The target is a DUF721 domain-containing protein from the Parcubacteria group. Its site spans helices, strands and connecting loops, and the binder is an antibody Fv, with heavy and light chains each numbered sequentially. All structures and binding effects described here are computed, and none has been measured.

Target sequence: MFRSIQTRIIKRAQGLKSTALAQKNLDSVIRSFLAEEFGEVGQRLPFTVKLENKKLYVATQSKAAANELVLRSAKLARKMADNNFTIEAISVT

Starting design: VH: EVQLVQSGAELKKPGESLKISCKASGYSFTDHWIVWVRQMPGEGLEWMGSILPGFSFARYSLSFEGRVTFSVDKSTTTAYLQWSSLKVSDSAIYYCARDPLNFIDPTGLDPWGQGTLVTVSS VL: DIVMTQSPSSLSASVGDRVTITCRASQSIGNYLNWYQQKPGKAPKVLIYAASKLQSGIPSRFSGSGSGSHFTLTISSLQPEDFATYYCQEDFSLEPLTFGQGTKVEIK

Structure prediction before any mutation:
Amino acid sequence: MFRSIQTRIIKRAQGLKSTALAQKNLDSVIRSFLAEEFGEVGQRLPFTVKLENKKLYVATQSKAAANELVLRSAKLARKMADNNFTIEAISVT
Amino acid sequence: EVQLVQSGAELKKPGESLKISCKASGYSFTDHWIVWVRQMPGEGLEWMGSILPGFSFARYSLSFEGRVTFSVDKSTTTAYLQWSSLKVSDSAIYYCARDPLNFIDPTGLDPWGQGTLVTVSS
Amino acid sequence: DIVMTQSPSSLSASVGDRVTITCRASQSIGNYLNWYQQKPGKAPKVLIYAASKLQSGIPSRFSGSGSGSHFTLTISSLQPEDFATYYCQEDFSLEPLTFGQGTKVEIK
């Protein structure tokens, strides 16, 4: 009983650190994709991203970038999977 | 009805701080960008920057980065534009507007707030 | 950054006239171009989006055309309420929402 409770507390703390690392890795994967697809523009494009319930949310406030991300969404999903992120949908704003 | 209602006119002196507001109603505040636009007397429209309330993610034009700060209060569905130290050259009308980035049915900026006149004089 | 240049800067016209305003972008922006109308003391309102699509509630005498780097707003028969300043705005670049300098339409 005591070991089980202590193990759960340790796993919760490790889960919080893993979530922060996963977000940093997510940001890096998205930046890499943008740079590969759009070159120097992709390297500089401001964005934020989150992944919730296998739905990727990307915010750029660029309608051109949003359109290109949607058009290339299959390629993005493959790059995400190669980096251990699973997505079933993309929302771009 | 989708509305943006801005705070009233301000008369300030150089060096003073100022925070003006833009109250949103009639839509999901967290889902759309709020855009700030400056119009100097007798001049055109100038994008200052934008904030996405759901992410608290702000973008600033190069001309305004470091000059102003955008913030939001999600509980009151209000966006804020703030100066730490006003200059006479900050005298202008300031608009907020919603960017309804609906990828299926995009439009331009709609609606706009009524504007806030800021006058900075010694 | 993209520079948006409108011409003319101002024009005088009579009620019933056909009015044409142009907007040029310093680079190709596809159809990511909006048109706004602003009357004195009022906030701007959107007329045209995506270069050619008419906003709901805007009279059909307003039309937009063009793509790439050259765009046109046309008012087919100018009405008294159309005397205003008109702005184009690009929605393409890294710093979106660049406006043209405006075109003032005045009564002759």
């Amino acid at each position: 009983m005591f070991r089980s409770i202590q193990t759960r507390i340790i796993k919760r703390a490790q889960g919080l650190k893993s979530t922060a690392l996963a977000q940093k890795n997510l940001d890096s994967v998205i930046r890499s994709f943008l740079a590969e697809e759009f070159g120097e523009v992709g390297q500089r494009l401001p964005f934020t991203v989150k992944l919730e319930n296998k739905k990727l949310y990307v915010a750029t406030q660029s309608k051109a970038a949003a359109n290109e991300l949607v058009l290339r969404s299959a390629k993005l999903a493959r790059k995400m999977a190669d980096n251990n992120f699973t997505i079933e949908a993309i929302s771009v704003t | 009805e989708v509305q943006l209602v801005q705070s009233g006119a301000e008369l300030k002196k150089p060096g003073e701080s100022l925070k003006i507001s833009c109250k949103a109603s009639g839509y999901s505040f967290t889902d759309h960008w709020i855009v700030w636009v400056r119009q100097m007397p007798g001049e055109g429209l100038e994008w200052m920057g934008s904030i996405l309330p759901g992410f608290s993610f702000a973008r600033y034009s190069l001309s305004f980065e470091g000059r102003v700060t955008f913030s939001v209060d999600k509980s009151t569905t209000t966006a804020y534009l703030q100066w730490s130290s006003l200059k006479v050259s900050d005298s202008a009308i300031y608009y907020c507007a919603r960017d309804p980035l609906n990828f299926i049915d995009p439009t331009g900026l709609d609606p706009w707030g009524q504007g806030t006149l800021v006058t900075v004089s010694s | 950054d993209i520079v948006m240049t409108q011409s003319p800067s101002s024009l005088s016209a009579s009620v019933g006239d056909r009015v044409t305003i142009t907007c040029r972008a310093s680079q190709s922006i596809g159809n990511y171009l909006n048109w706004y109308q602003q009357k004195p003391g009022k906030a701007p309102k959107v007329l045209i989006y995506a270069a050619s699509k008419l906003q709901s509630g805007i009279p059909s005498r307003f039309s937009g055309s063009g793509s790439g780097s050259h765009f046109t707003l046309t008012i087919s028969s100018l009405q008294p309420e159309d005397f205003a300043t008109y702005y184009c705005q690009e929605d393409f670049s890294l710093e979106p929402l660049t406006f043209g300098q405006g075109t003032k339409v005045e009564i002759k």

Antibody residues are marked heavy or light, and unmarked residues belong to the target. Each mutant is built on the running best, initially the starting design.

What happens with light D91N and light F92Y? The aspartate forms a salt bridge with K63, while the phenylalanine rests on A64 and makes a backbone hydrogen bond to S62. The pair is predicted to be very damaging, and no reliable complex emerges. Losing the charge opposite K63 is a plausible cause, though neither mutation is tested alone.

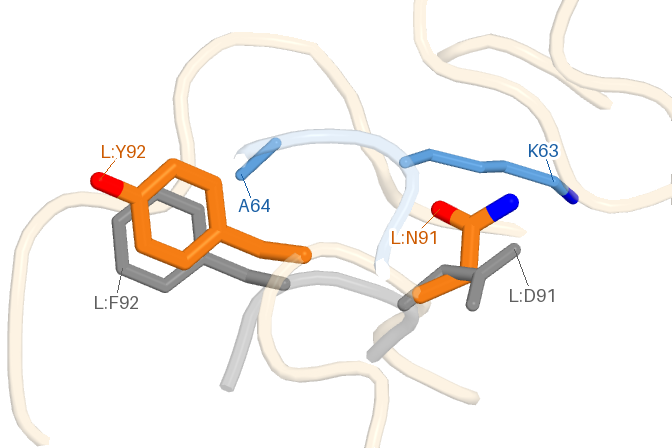
Light F92Y and D91N overlaid on the earlier pose near K63 and A64, with old side chains gray, new ones orange and target residues blue. Each close-up shows one of several predicted models, with close polar atoms joined by dashes; some don't hold up in repeat predictions, and the text doesn't count them.

How does light F92Y fare beside light E95N? The phenylalanine meets S62 and A64, but the glutamate has no lasting target contact. This mutant is predicted to be very harmful. Its placement is uncertain, and the original contacts do not explain why.

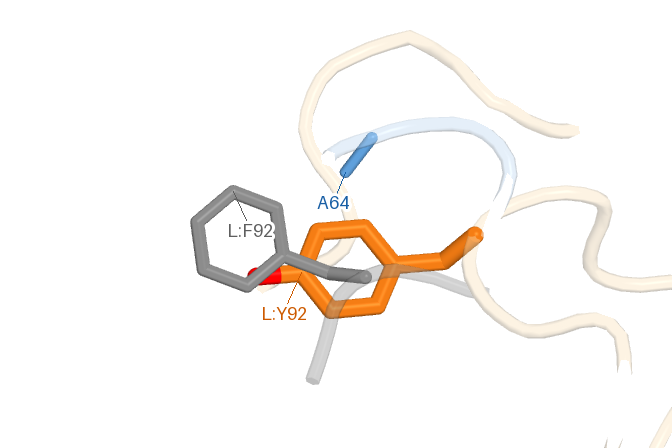
Light F92Y beside target A64.

What about light D91Q with light S93T? The aspartate pairs with K63, and the serine grazes S62. The prediction is severe damage, with no dependable structure. Glutamine is longer than aspartate and neutral, so the missing salt bridge is again a suspect.

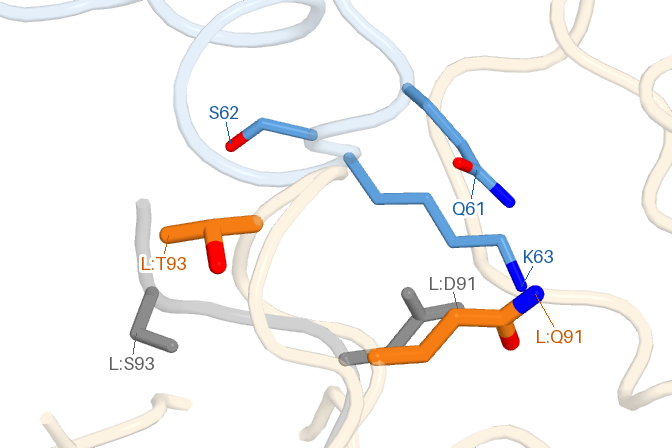
Light D91Q and S93T on the earlier pose, near Q61, S62 and K63.

What do heavy W33H and heavy F103L do? The tryptophan covers A59 and Q61, and the phenylalanine lies against A66, N67 and V70. Shrinking both is predicted to be highly damaging and leaves the binding mode unresolved. Together they may give up too much packing surface.

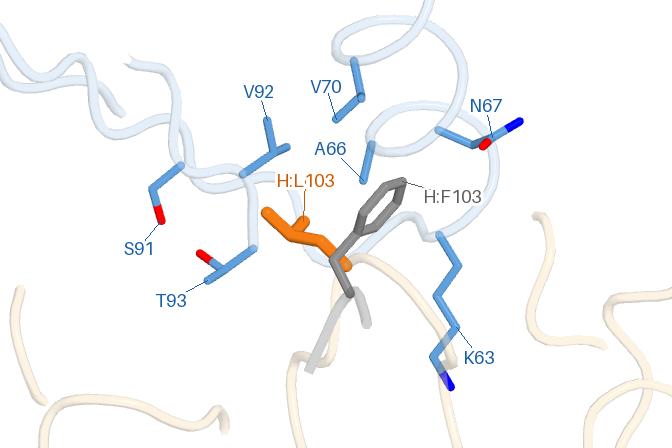
Heavy F103L on the earlier pose, near A66, N67 and V70.

And if heavy F103L comes with heavy F57S? Heavy F103 meets the helix around A66, while heavy F57 lies across P46, F47 and T48. This too is predicted to be very harmful, with no settled arrangement. A small, polar serine probably cannot replace a broad ring, though the blame may be shared.

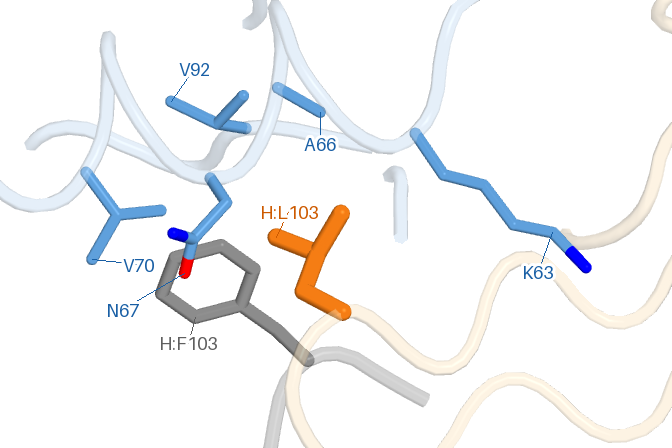
Heavy F103L beside K63, A66, N67 and V70.

How about heavy W33F, heavy F55V and heavy L101F? The tryptophan contacts A59 and Q61, the phenylalanine T48 and K50, and the leucine Q61, K63 and T93. The trio is predicted to be severely damaging, and its geometry is unclear. All three remain hydrophobic, which suggests that shape matters too.

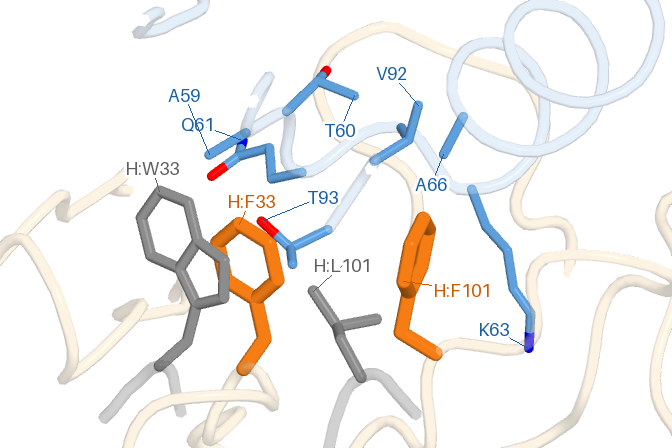
Heavy W33F and L101F near A59, Q61, K63 and T93.

What follows from light D91E, light S93P and light L94I? The aspartate pairs with K63, the serine brushes S62, and the leucine sits against V41, R44 and L45. The mutant is predicted to be harmful. Glutamate keeps the salt bridge, proline meets A64, and isoleucine keeps the leucine's partners. Retaining the charge may limit the harm, but these contacts do not explain the decline itself.

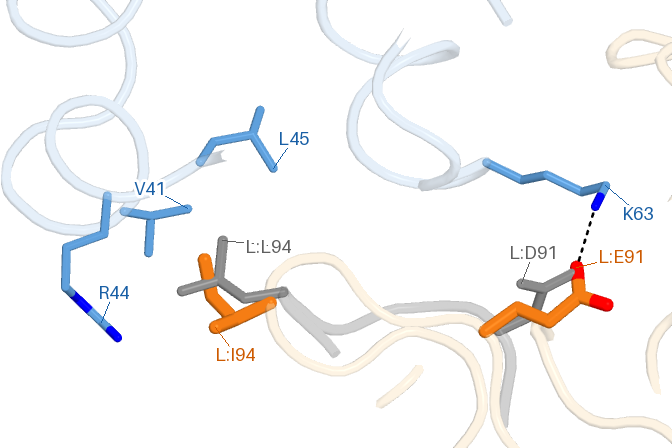
Light L94I and D91E with V41, R44, L45 and K63.

Where do heavy S50Y, heavy T107Y and light S93R lead? Heavy S50 hydrogen-bonds to Q61, while heavy T107 and light S93 only skim K63 and S62, respectively. The combination is predicted to be very damaging, without a credible docking. Each replacement is much larger, so crowding is a reasonable guess.

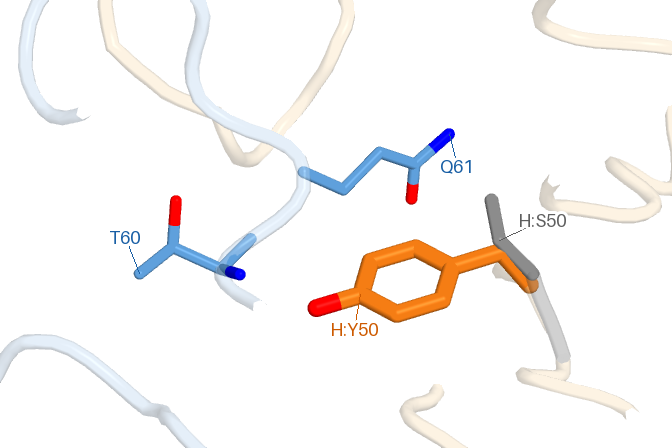
Heavy S50Y on the earlier pose, near T60 and Q61.

What if one loop takes heavy F55A, heavy F57L and heavy R59D? The rings cover P46 through T48 and K50, while the arginine leans on P46 and hydrogen-bonds to the T60 backbone. Great harm is predicted, and no clear complex forms. Both rings disappear, and aspartate lacks arginine's reach and hydrogen-bond donors, so several supports probably go at once.

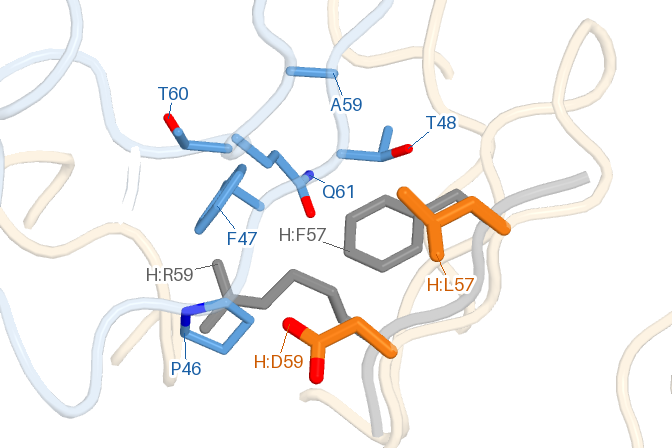
Heavy R59D and F57L on the earlier pose, near P46, F47, T48 and T60.

How do heavy F103L and light D91N behave together? The ring touches A66, N67 and V70, and the acid pairs with K63. They are predicted to be strongly damaging, leaving the antibody's position in doubt. This fits a need for negative charge near K63, without revealing what the leucine contributes.

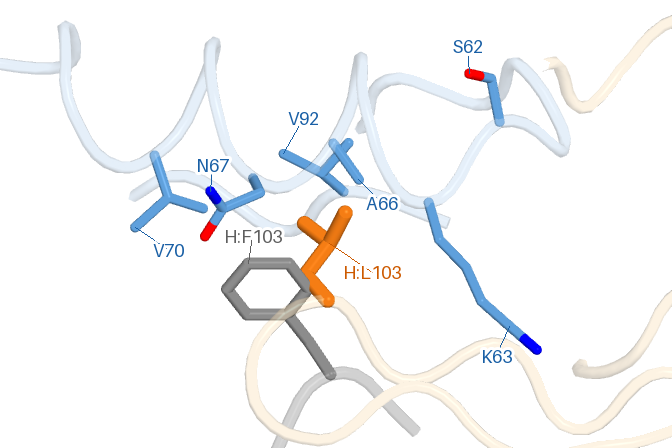
Heavy F103L on the earlier pose, near K63, A66 and N67.

What comes of heavy W33L, heavy T107E and light Y32D? The tryptophan lies over A59 and Q61, the threonine just reaches K63, and the tyrosine contacts K63 and A64. This set is predicted to be very harmful and yields no trustworthy structure. Extra acids near the lysine apparently cannot make up for removing two aromatic side chains.

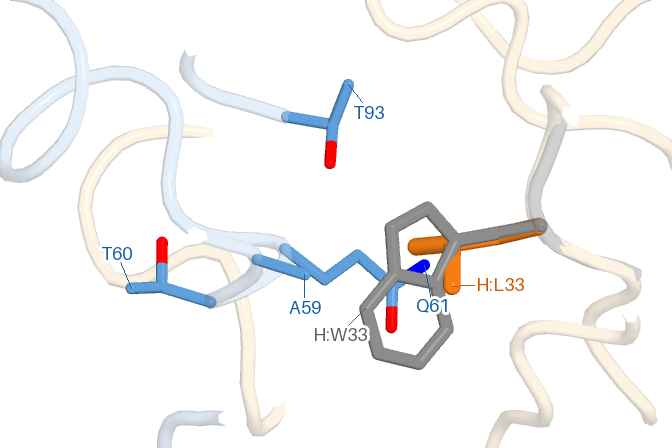
Heavy W33L on the earlier pose, near A59, T60 and Q61.

What is the effect of heavy S50L, heavy R59Q and heavy F103D? The serine bonds to Q61, the arginine to the T60 backbone, and the phenylalanine covers the helix around A66. The mutant is predicted to be badly damaging, with its orientation undetermined. Lost hydrogen bonds and a charge against a partly nonpolar patch could both contribute.

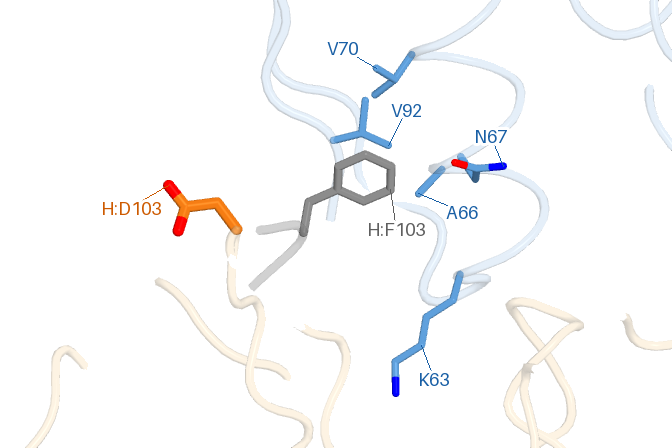
Heavy F103D on the earlier pose, near A66, N67 and V70.

How does the site respond to heavy V35S and heavy F55H? The valine hardly touches Q61, while the phenylalanine rests on T48 and K50. Severe harm is predicted, again without a reliable fit. Histidine may pack less well against the strand, or serine may weaken the antibody's own packing.

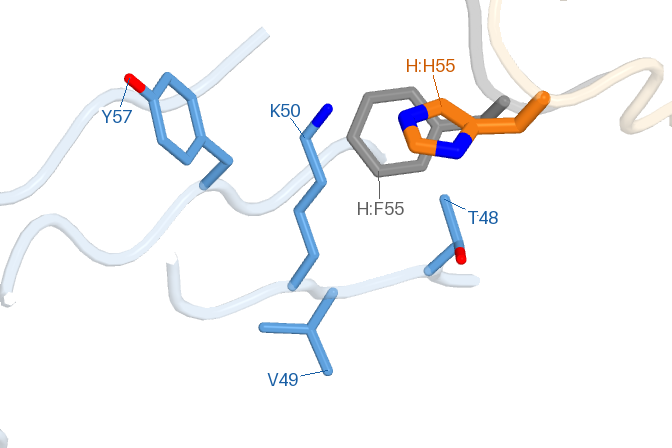
Heavy F55H on the earlier pose, near T48, K50 and Y57.

What about heavy L52I, heavy F103L and light L94F? Heavy L52 grazes A59 and T93, heavy F103 meets A66, N67 and V70, and light L94 contacts V41, R44 and L45. This mutant is predicted to be advantageous and becomes the running best.

Light F94 keeps V41 and L45, leaves R44, and reaches F38, A64 and A65. Heavy L103 settles against K63 and A66, while heavy I52 remains peripheral. Elsewhere, heavy W33 gains T93, light S93 gains a backbone hydrogen bond to S62, and light Y32 loses A64. The new ring plausibly fills a hydrophobic patch between helices, though it cannot take sole credit. Heavy F103L, previously seen only in harmful combinations, appears acceptable in this company.

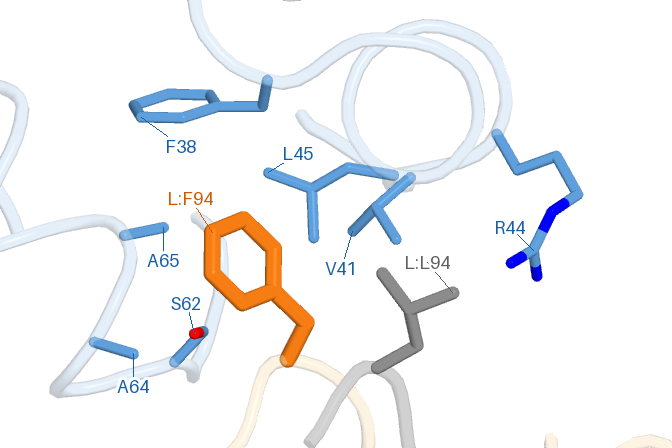
Light L94F among F38, V41, L45, A64 and A65.

What do light F92Y and light L97I do on this background? The phenylalanine now rests on A64 and shares a backbone-to-backbone hydrogen bond with it, while the leucine brushes Q61. The pair is predicted to be helpful, and both mutations are carried forward.

Light Y92 lies against K63 and A64, bonds backbone to backbone with both, and makes a backbone hydrogen bond to S62. Light I97 still only brushes Q61, and heavy L101 picks up contact there. Because the new bonds involve backbone, a better-seated loop is a likelier explanation than the added hydroxyl alone. Given its earlier showings, light F92Y seems to depend on context.

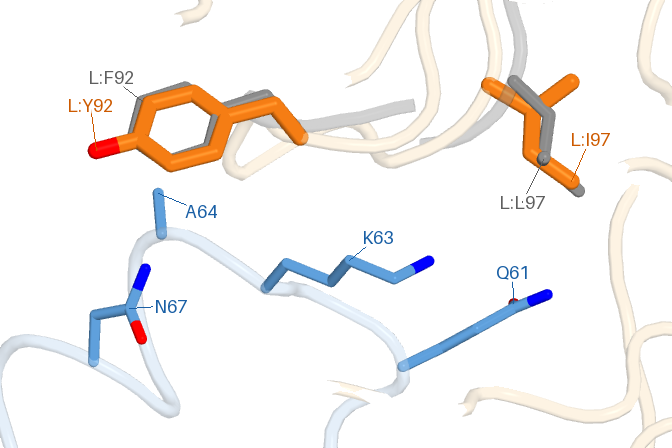
Light F92Y and L97I with Q61, K63, A64 and N67.

Where do heavy H32Y, heavy L101G and light S93G take the design? The histidine has no consistent target contact, the leucine touches Q61 and T93, and the serine has its backbone bond to S62. Together they are predicted to be advantageous, and all three join the running best.

Heavy Y32 stays off the interface, heavy G101 just grazes K63, and light G93 keeps the S62 bond, which needs no side chain. Heavy L103 now also meets N67. The glycines may let their loops settle more comfortably, although the contacts offer only a partial explanation.

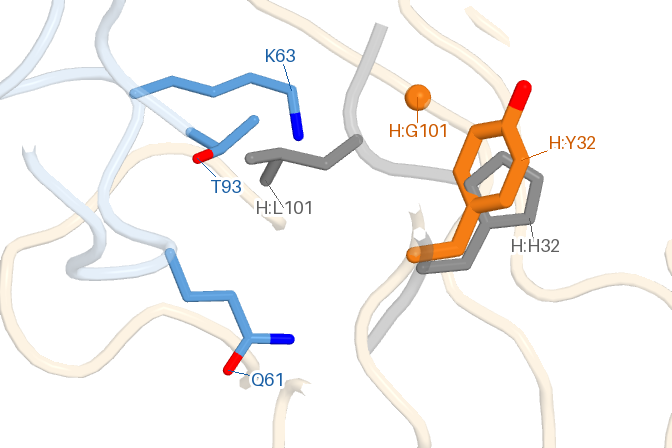
Heavy L101G and H32Y, shown with Q61, K63 and T93.

What happens now with light D91N and the reversion light I97L? The aspartate holds K63 through a salt bridge and a backbone hydrogen bond, and the isoleucine skims Q61. This mutant is predicted to be damaging and is set aside. Asparagine scarcely touches K63, while leucine skims Q61 as before. That contrast points to the lost acid as the likelier cause.

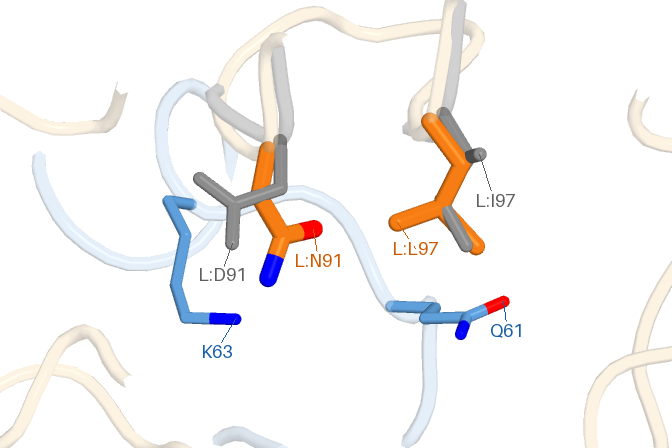
Light D91N and I97L beside Q61 and K63.

How do heavy N102P and light P96L play out? The asparagine lightly touches K63, and the light-chain proline sits against Q61. The pair is predicted to be very harmful and is not kept. Heavy P102 meets K63 and A66, but light L96 has no stable target contact and the antibody shifts. Heavy L103 loses K63 and N67, and light D91 loses its backbone bond to K63. Proline restricts the backbone, so adding one and removing another may reshape both loops.

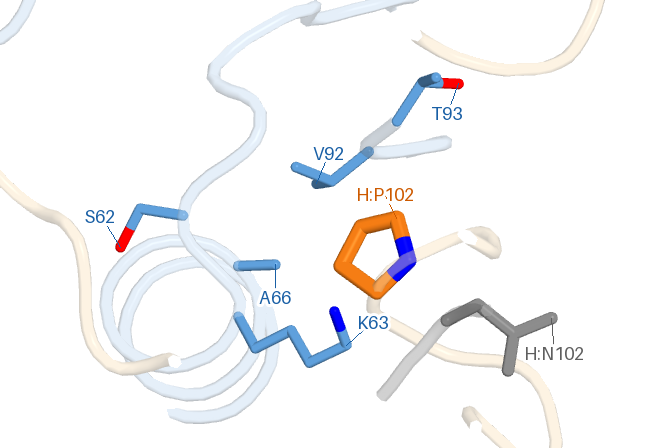
Heavy N102P near S62, K63, A66 and T93.

The overall best carries heavy H32Y, L52I, L101G and F103L, along with light F92Y, S93G, L94F and L97I. Together these are predicted to be highly advantageous over the start, and the interface is modelled with confidence.

Final design: VH: EVQLVQSGAELKKPGESLKISCKASGYSFTDYWIVWVRQMPGEGLEWMGSIIPGFSFARYSLSFEGRVTFSVDKSTTTAYLQWSSLKVSDSAIYYCARDPGNLIDPTGLDPWGQGTLVTVSS VL: DIVMTQSPSSLSASVGDRVTITCRASQSIGNYLNWYQQKPGKAPKVLIYAASKLQSGIPSRFSGSGSGSHFTLTISSLQPEDFATYYCQEDYGFEPITFGQGTKVEIK

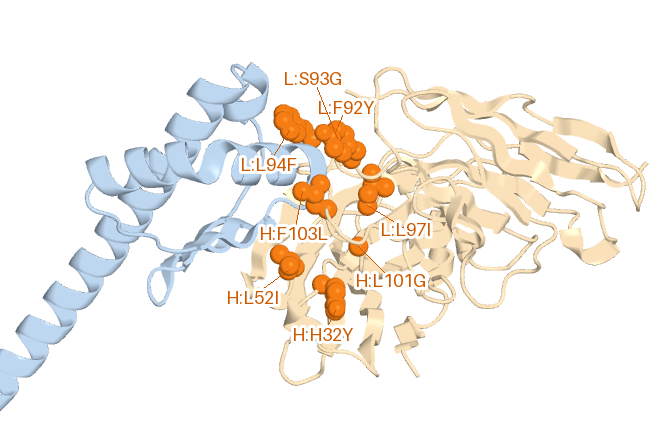
The whole final complex, with the target pale blue, the antibody pale orange and the mutated side chains as orange spheres.

The predictions favor a binder that closely surrounds the target's Q61 to A64 stretch. K63 calls for an aspartate at light 91, with light Y32, light Y92 and heavy L103 packed around the lysine. Q61 is served by hydrogen bonds from small, polar heavy S50 and acidic heavy D99, and by the rings of heavy W33 and light P96. Light Y92 and light G93 supply backbone hydrogen bonds along S62 to A64.

Around that center, the favored design uses aromatic side chains: light F94 on the hydrophobic patch at F38, V41 and L45, and heavy F55 and heavy F57 along the surface around T48. Heavy R59 adds a long hydrogen-bond donor for the T60 backbone, while heavy 101 can be as small as glycine.

The predictions argue against neutralizing light D91, shrinking the rings at heavy 33, 55 and 57, putting bulk at heavy 50, or rearranging prolines in the contact loops. Each warning comes from mutations made in combination, and a mutation that appears in a harmful set can still belong in a helpful one.